The target was [ribosomal protein uS5]-alanine N-acetyltransferase from Pseudomonadota.

Target sequence: MNKDVIATARLQLRVLMPEHAAMLQEYLLTNRSHLAPWEPVRDEEFFSLEKCEERLLASSRLIDAGLAVHFAVCMDEKMIGICNFSNIVRGVFHACHLGYAIAEKQQGQGYMQEAVRAGIGHMFQQQGLHRVMANYVPENLRSAALLERLGFEKEGYAKSYLKINGVWRDHILTALVNVDN

Starting minibinder sequence: NLIRKVFQVMFQFNNMGGDIEDLKELLEEMERVLKKVSKRADEGDELFEELEELLEVMADLLKDEIEEQEEEQ

All structures and binding effects were computed with a model rather than measured.

Round 1 changed binder Val57 to Thr, and predicted binding was unchanged. In helix 3, valine had rested against target Leu62 and Leu67, whereas threonine reached only Leu67. Its similar size and branched shape probably made the added hydroxyl acceptable. The starting design remained the current lead.

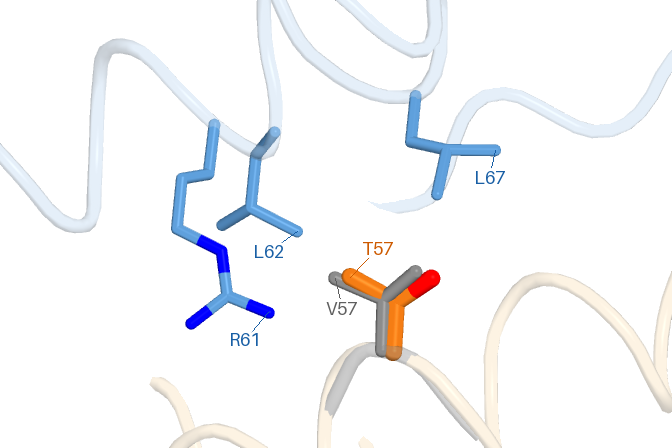
Binder Val57 to Thr, with the old side chain in gray, the new one in orange, and target Arg61, Leu62 and Leu67 in blue. In every panel, a dashed line is a polar contact in that particular model; the text counts only contacts that most of the models share.

Round 2 combined binder Gln12 to Met with Glu68 to Gln, a pair predicted to be neutral. In helix 1, position 12 lost its contact with target Trp168. In helix 3, Glu68 had been near the like charges of target Glu50 and Glu54, and the uncharged glutamine lay against Glu54. Relief of repulsion may have offset the lost packing, or neither may have mattered much. Neither change was kept.

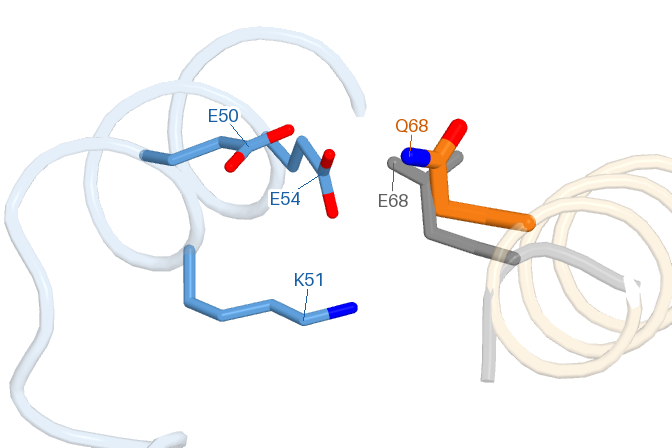
Binder Glu68 to Gln, with target Glu50, Lys51 and Glu54.

In round 3, binder Ile3 to Lys and Glu68 to Lys were together predicted to be tolerated. Lys3 in helix 1 gave up the isoleucine's contact with target Phe93, while Lys68 touched target Glu54 without forming a salt bridge. Reversing the charge beside this acidic patch brought no net gain in this pairing, and the current lead stood.

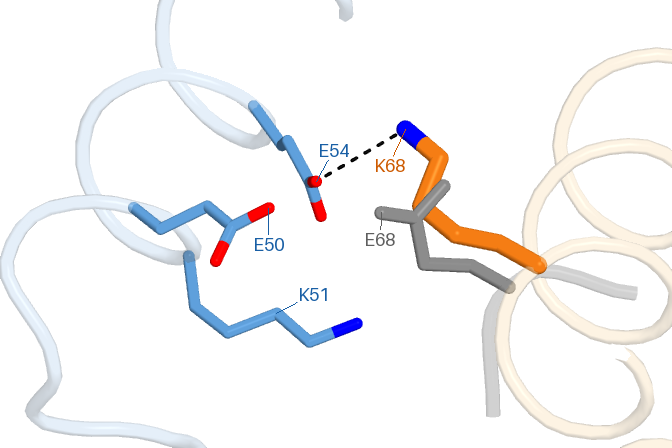
Binder Glu68 to Lys, with target Glu50, Lys51 and Glu54.

Round 4 changed binder Leu61 to Ile, and predicted binding was greatly improved. Both isomers packed from helix 3 against target Ala58, Arg61 and Leu62, so their own contacts did not explain the gain. Elsewhere, binder Phe13 replaced Val57 against target Leu62, binder Asn15 traded packing on target Leu162 for a backbone hydrogen bond with target Arg42, and binder Glu50 met target Gly91. A salt bridge from binder Asp22 to target Lys163 was lost. Branching closer to the backbone may have let the helices settle differently on the target. This design became the current lead.

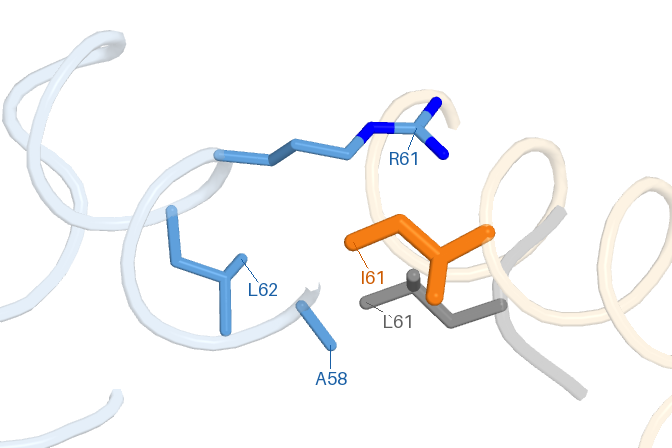
Binder Leu61 to Ile, with target Ala58, Arg61 and Leu62.

Binder Phe11 to Leu, in round 5, ranked about the same as the current lead. Leucine preserved this helix 1 position's contacts with target His97, Tyr161 and Leu162, and binder Phe7 gained one with target Met133. The site appeared to accept an aliphatic side chain as readily as an aromatic ring. The current lead was retained.

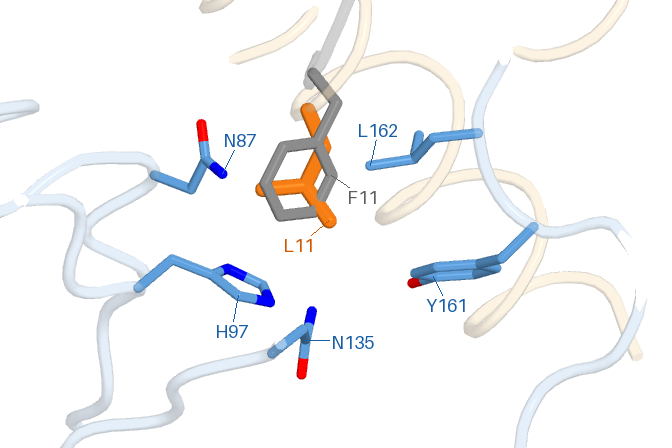
Binder Phe11 to Leu, with target Asn87, His97, Asn135, Tyr161 and Leu162.

Round 6 changed binder Gly17 to Arg and was predicted to be deleterious. The glycine, in the loop after helix 1, had only grazed target Phe46, and arginine made similarly faint contact with target Arg42. The loop may have depended on glycine's backbone freedom, or the neighboring positive charges may have repelled each other. The change was dropped.

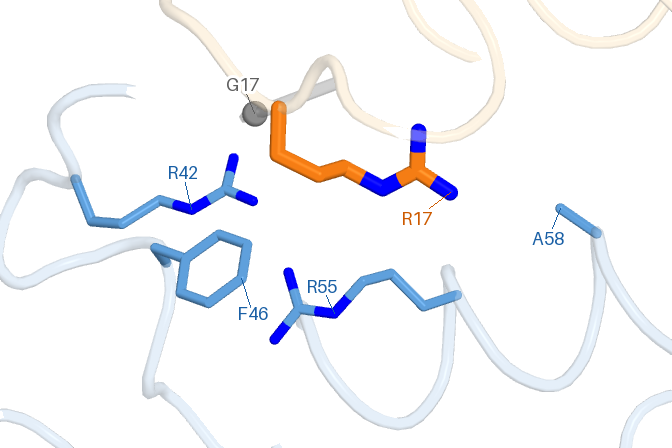
Binder Gly17 to Arg, with target Arg42, Phe46, Arg55 and Ala58.

With binder Leu47 to Asp in round 7, predicted binding was sharply reduced. Leucine in helix 3 had lain against target Phe93, while aspartate touched Val92 instead. Among other shifts, binder Asn15 lost its contact with target Pro40 and its backbone hydrogen bond with Arg42. A carboxylate is costly to strip of water, which probably made it a poor partner for this hydrophobic loop. Leu47 stayed.

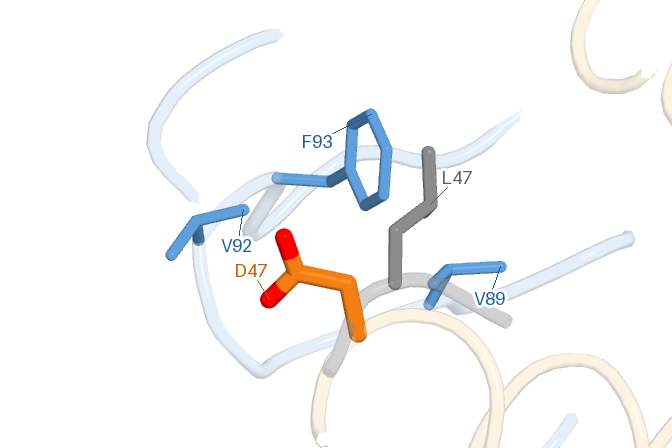
Binder Leu47 to Asp, with target Val89, Val92 and Phe93.

Round 8, binder Glu46 to Ile, ranked far worse. This helix 3 glutamate had only brushed target Gly91 and Val92, and isoleucine made no persistent contact. The contacts did not account for so large a loss, and the change was discarded.

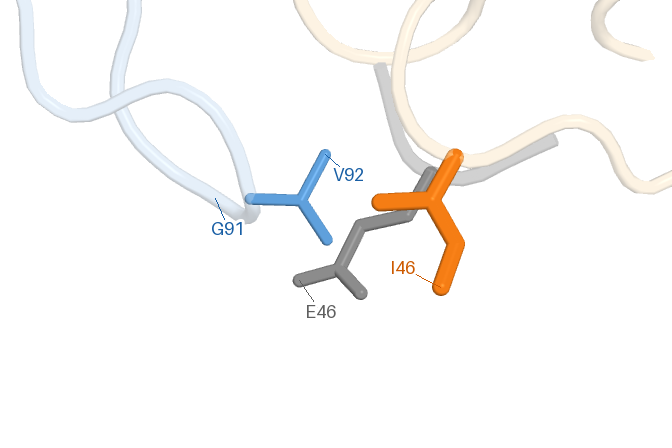
Binder Glu46 to Ile, with target Gly91 and Val92.

Round 9 paired binder Asn14 to Arg with Ile61 to Tyr and was predicted to be severely damaging. Asn14 in helix 1 had hydrogen-bonded to target Asn87, and Ile61 had sat against target Ala58, Arg61 and Leu62. The variant could not be placed reliably on the target, leaving its contacts unknown. Either larger side chain might have crowded the interface, but their effects could not be separated. Both were dropped.

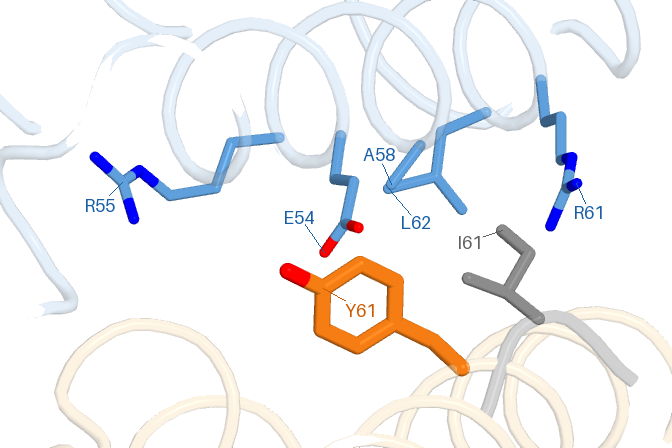
Binder Ile61 to Tyr, with target Glu54, Arg55, Ala58, Arg61 and Leu62.

In round 10, binder Ile61 to Arg ranked far worse than the current lead. The isoleucine's packing on the target helix gave way to an uncertain binding arrangement. A long, charged side chain probably suited neither the nonpolar surface of target Ala58 and Leu62 nor the positive charge of target Arg61. The binder kept Ile61.

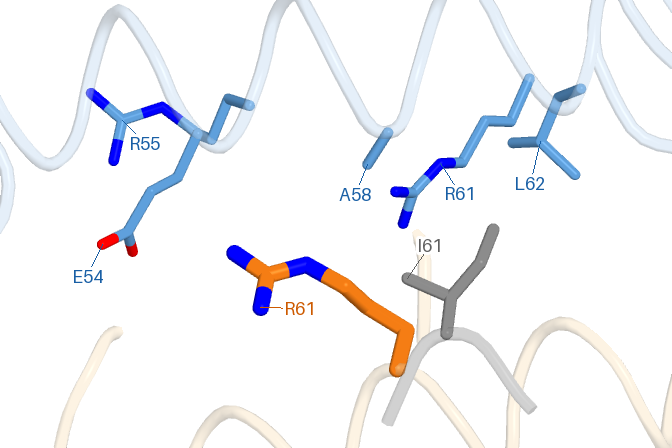
Binder Ile61 to Arg, with target Glu54, Arg55, Ala58, Arg61 and Leu62.

Round 11 combined binder Phe11 to Leu with Glu53 to Arg, and the pair was predicted to be beneficial. Leu11 again held the contacts with target His97, Tyr161 and Leu162. In helix 3, Glu53 had lacked a stable partner on the target, but arginine hydrogen-bonded to the backbone of target Ala65. Since Leu11 alone had been neutral in the same background, the gain probably came from Arg53, which has the reach and the donor groups to engage a backbone carbonyl. Both changes entered the current lead.

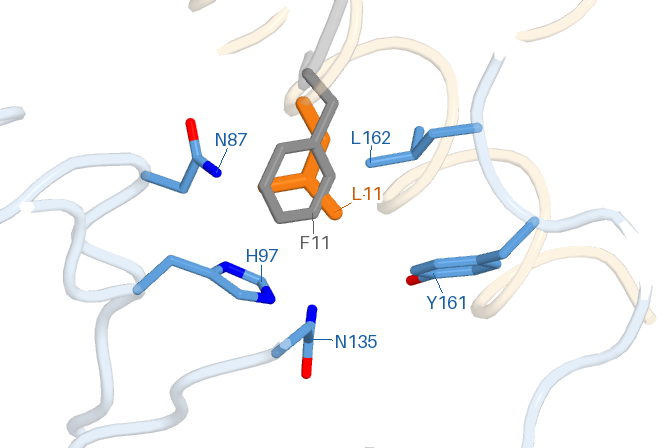
Binder Phe11 to Leu, with target Asn87, His97, Asn135, Tyr161 and Leu162.

Round 12 changed binder Val57 to Tyr, and predicted binding was reduced. Tyrosine kept the contact with target Leu67 and added Ala65, but binder Ile61 lost touch with target Arg61. Given that threonine had been tolerated here, the bulky ring may have disturbed neighboring packing. Val57 was retained.

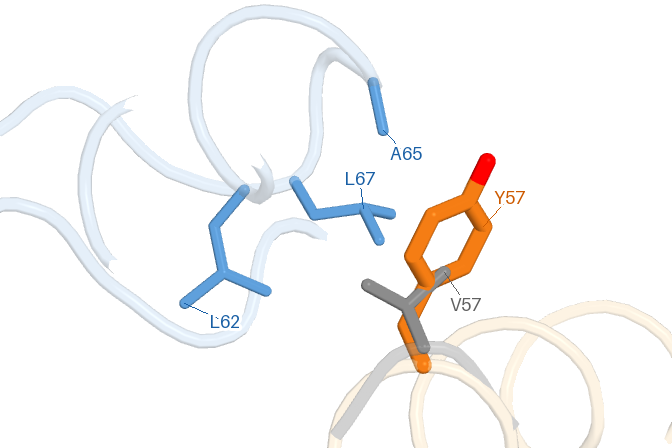
Binder Val57 to Tyr, with target Leu62, Ala65 and Leu67.

Binder Met10 to Ser, in round 13, was predicted to be advantageous. Methionine in helix 1 had simply leaned on target Asn87, whereas serine hydrogen-bonded to it. Binder Phe7 also reached Asn87, and binder Asn14 moved its hydrogen bond from there to target Ser86, although binder Ile61 lost contact with target Ala58. A small hydroxyl side chain seemed to match this polar patch better and leave room for its neighbors. This design became the current lead.

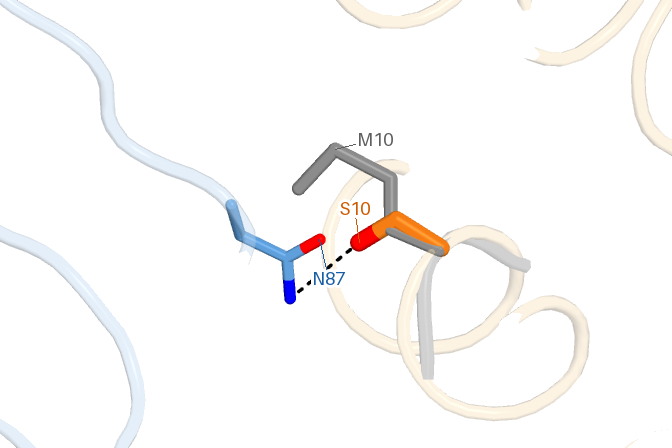
Binder Met10 to Ser, with target Asn87.

Round 14 changed binder Glu50 to Val, which ranked worse. The helix 3 glutamate had lain along target Arg90, and valine touched target Val89 instead. That small hydrophobic contact apparently did not make up for removing a long, acidic side chain from beside the arginine. The change was not kept.

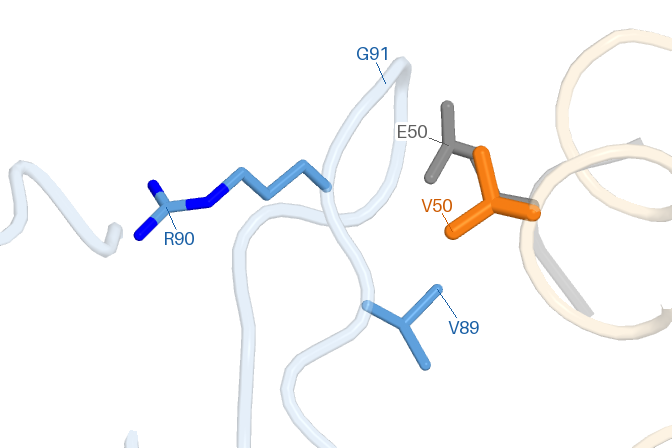
Binder Glu50 to Val, with target Val89, Arg90 and Gly91.

In round 15, binder Asp64 to Glu left predicted binding unchanged. Both acids formed a salt bridge from helix 3 to target Arg61, suggesting that the flexible arginine could accommodate either length. The current lead kept Asp64.

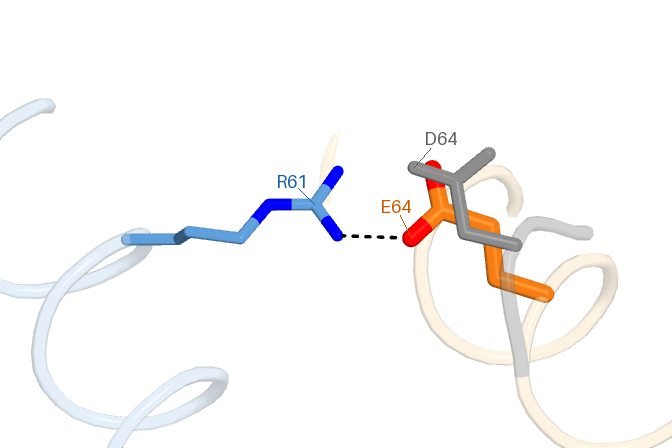
Binder Asp64 to Glu, with target Arg61.

Round 16 changed binder Met16 to His and was predicted to be neutral. Both loop residues made a backbone hydrogen bond with target Arg42, which plausibly explained why the side chain mattered little. Binder Ile61 regained contact with target Ala58, but the change was not carried forward.

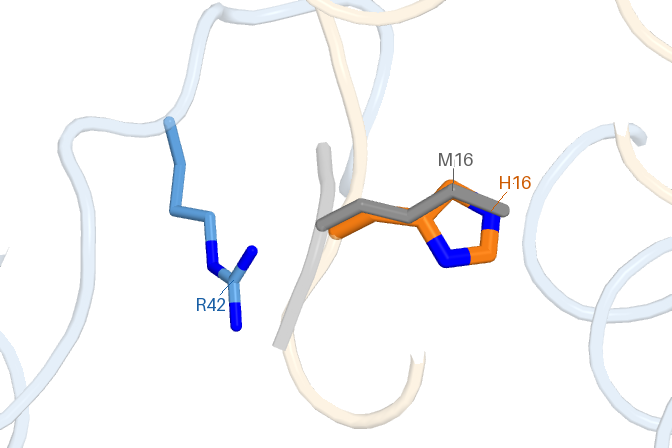
Binder Met16 to His, with target Arg42.

The best design overall came from round 13 and carried Met10 to Ser, Phe11 to Leu, Glu53 to Arg and Leu61 to Ile. It ranked far better than the start, and its interface was predicted with confidence.

Final sequence: NLIRKVFQVSLQFNNMGGDIEDLKELLEEMERVLKKVSKRADEGDELFEELERLLEVMADILKDEIEEQEEEQ

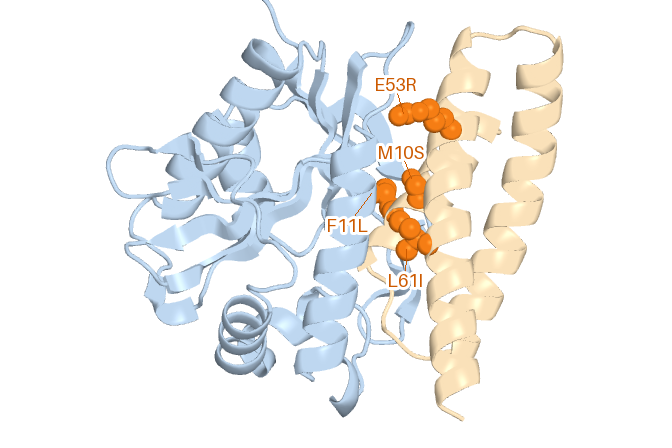
The whole final complex, with the target in pale blue, the binder in pale orange and the side chains that differ from the start as orange spheres.

The predictions favored a binder that engaged this target through helices 1 and 3. On helix 1, that meant a small hydrogen-bonding residue at position 10 for target Asn87, and leucine or phenylalanine at 11 for target His97, Tyr161 and Leu162. Binder Phe7, never varied, spanned a patch including target Val89, Phe93 and Met133, while binder Asn14 bonded to target Ser86 and positions 15 and 16 made backbone bonds with target Arg42.

On helix 3, the predictions favored hydrophobic Leu47 against target Phe93, Glu50 beside target Arg90, Arg53 reaching the backbone of target Ala65, a small branched residue at 57 against target Leu67, and especially Ile61 against target Arg61 and Leu62. Either acid served at 64 to pair with target Arg61. They disfavored aspartate at binder position 47, valine at 50, a bulky ring at 57, arginine at 61, and Arg14 combined with Tyr61. They also favored keeping binder Gly17 and Glu46, although both made little contact with the target.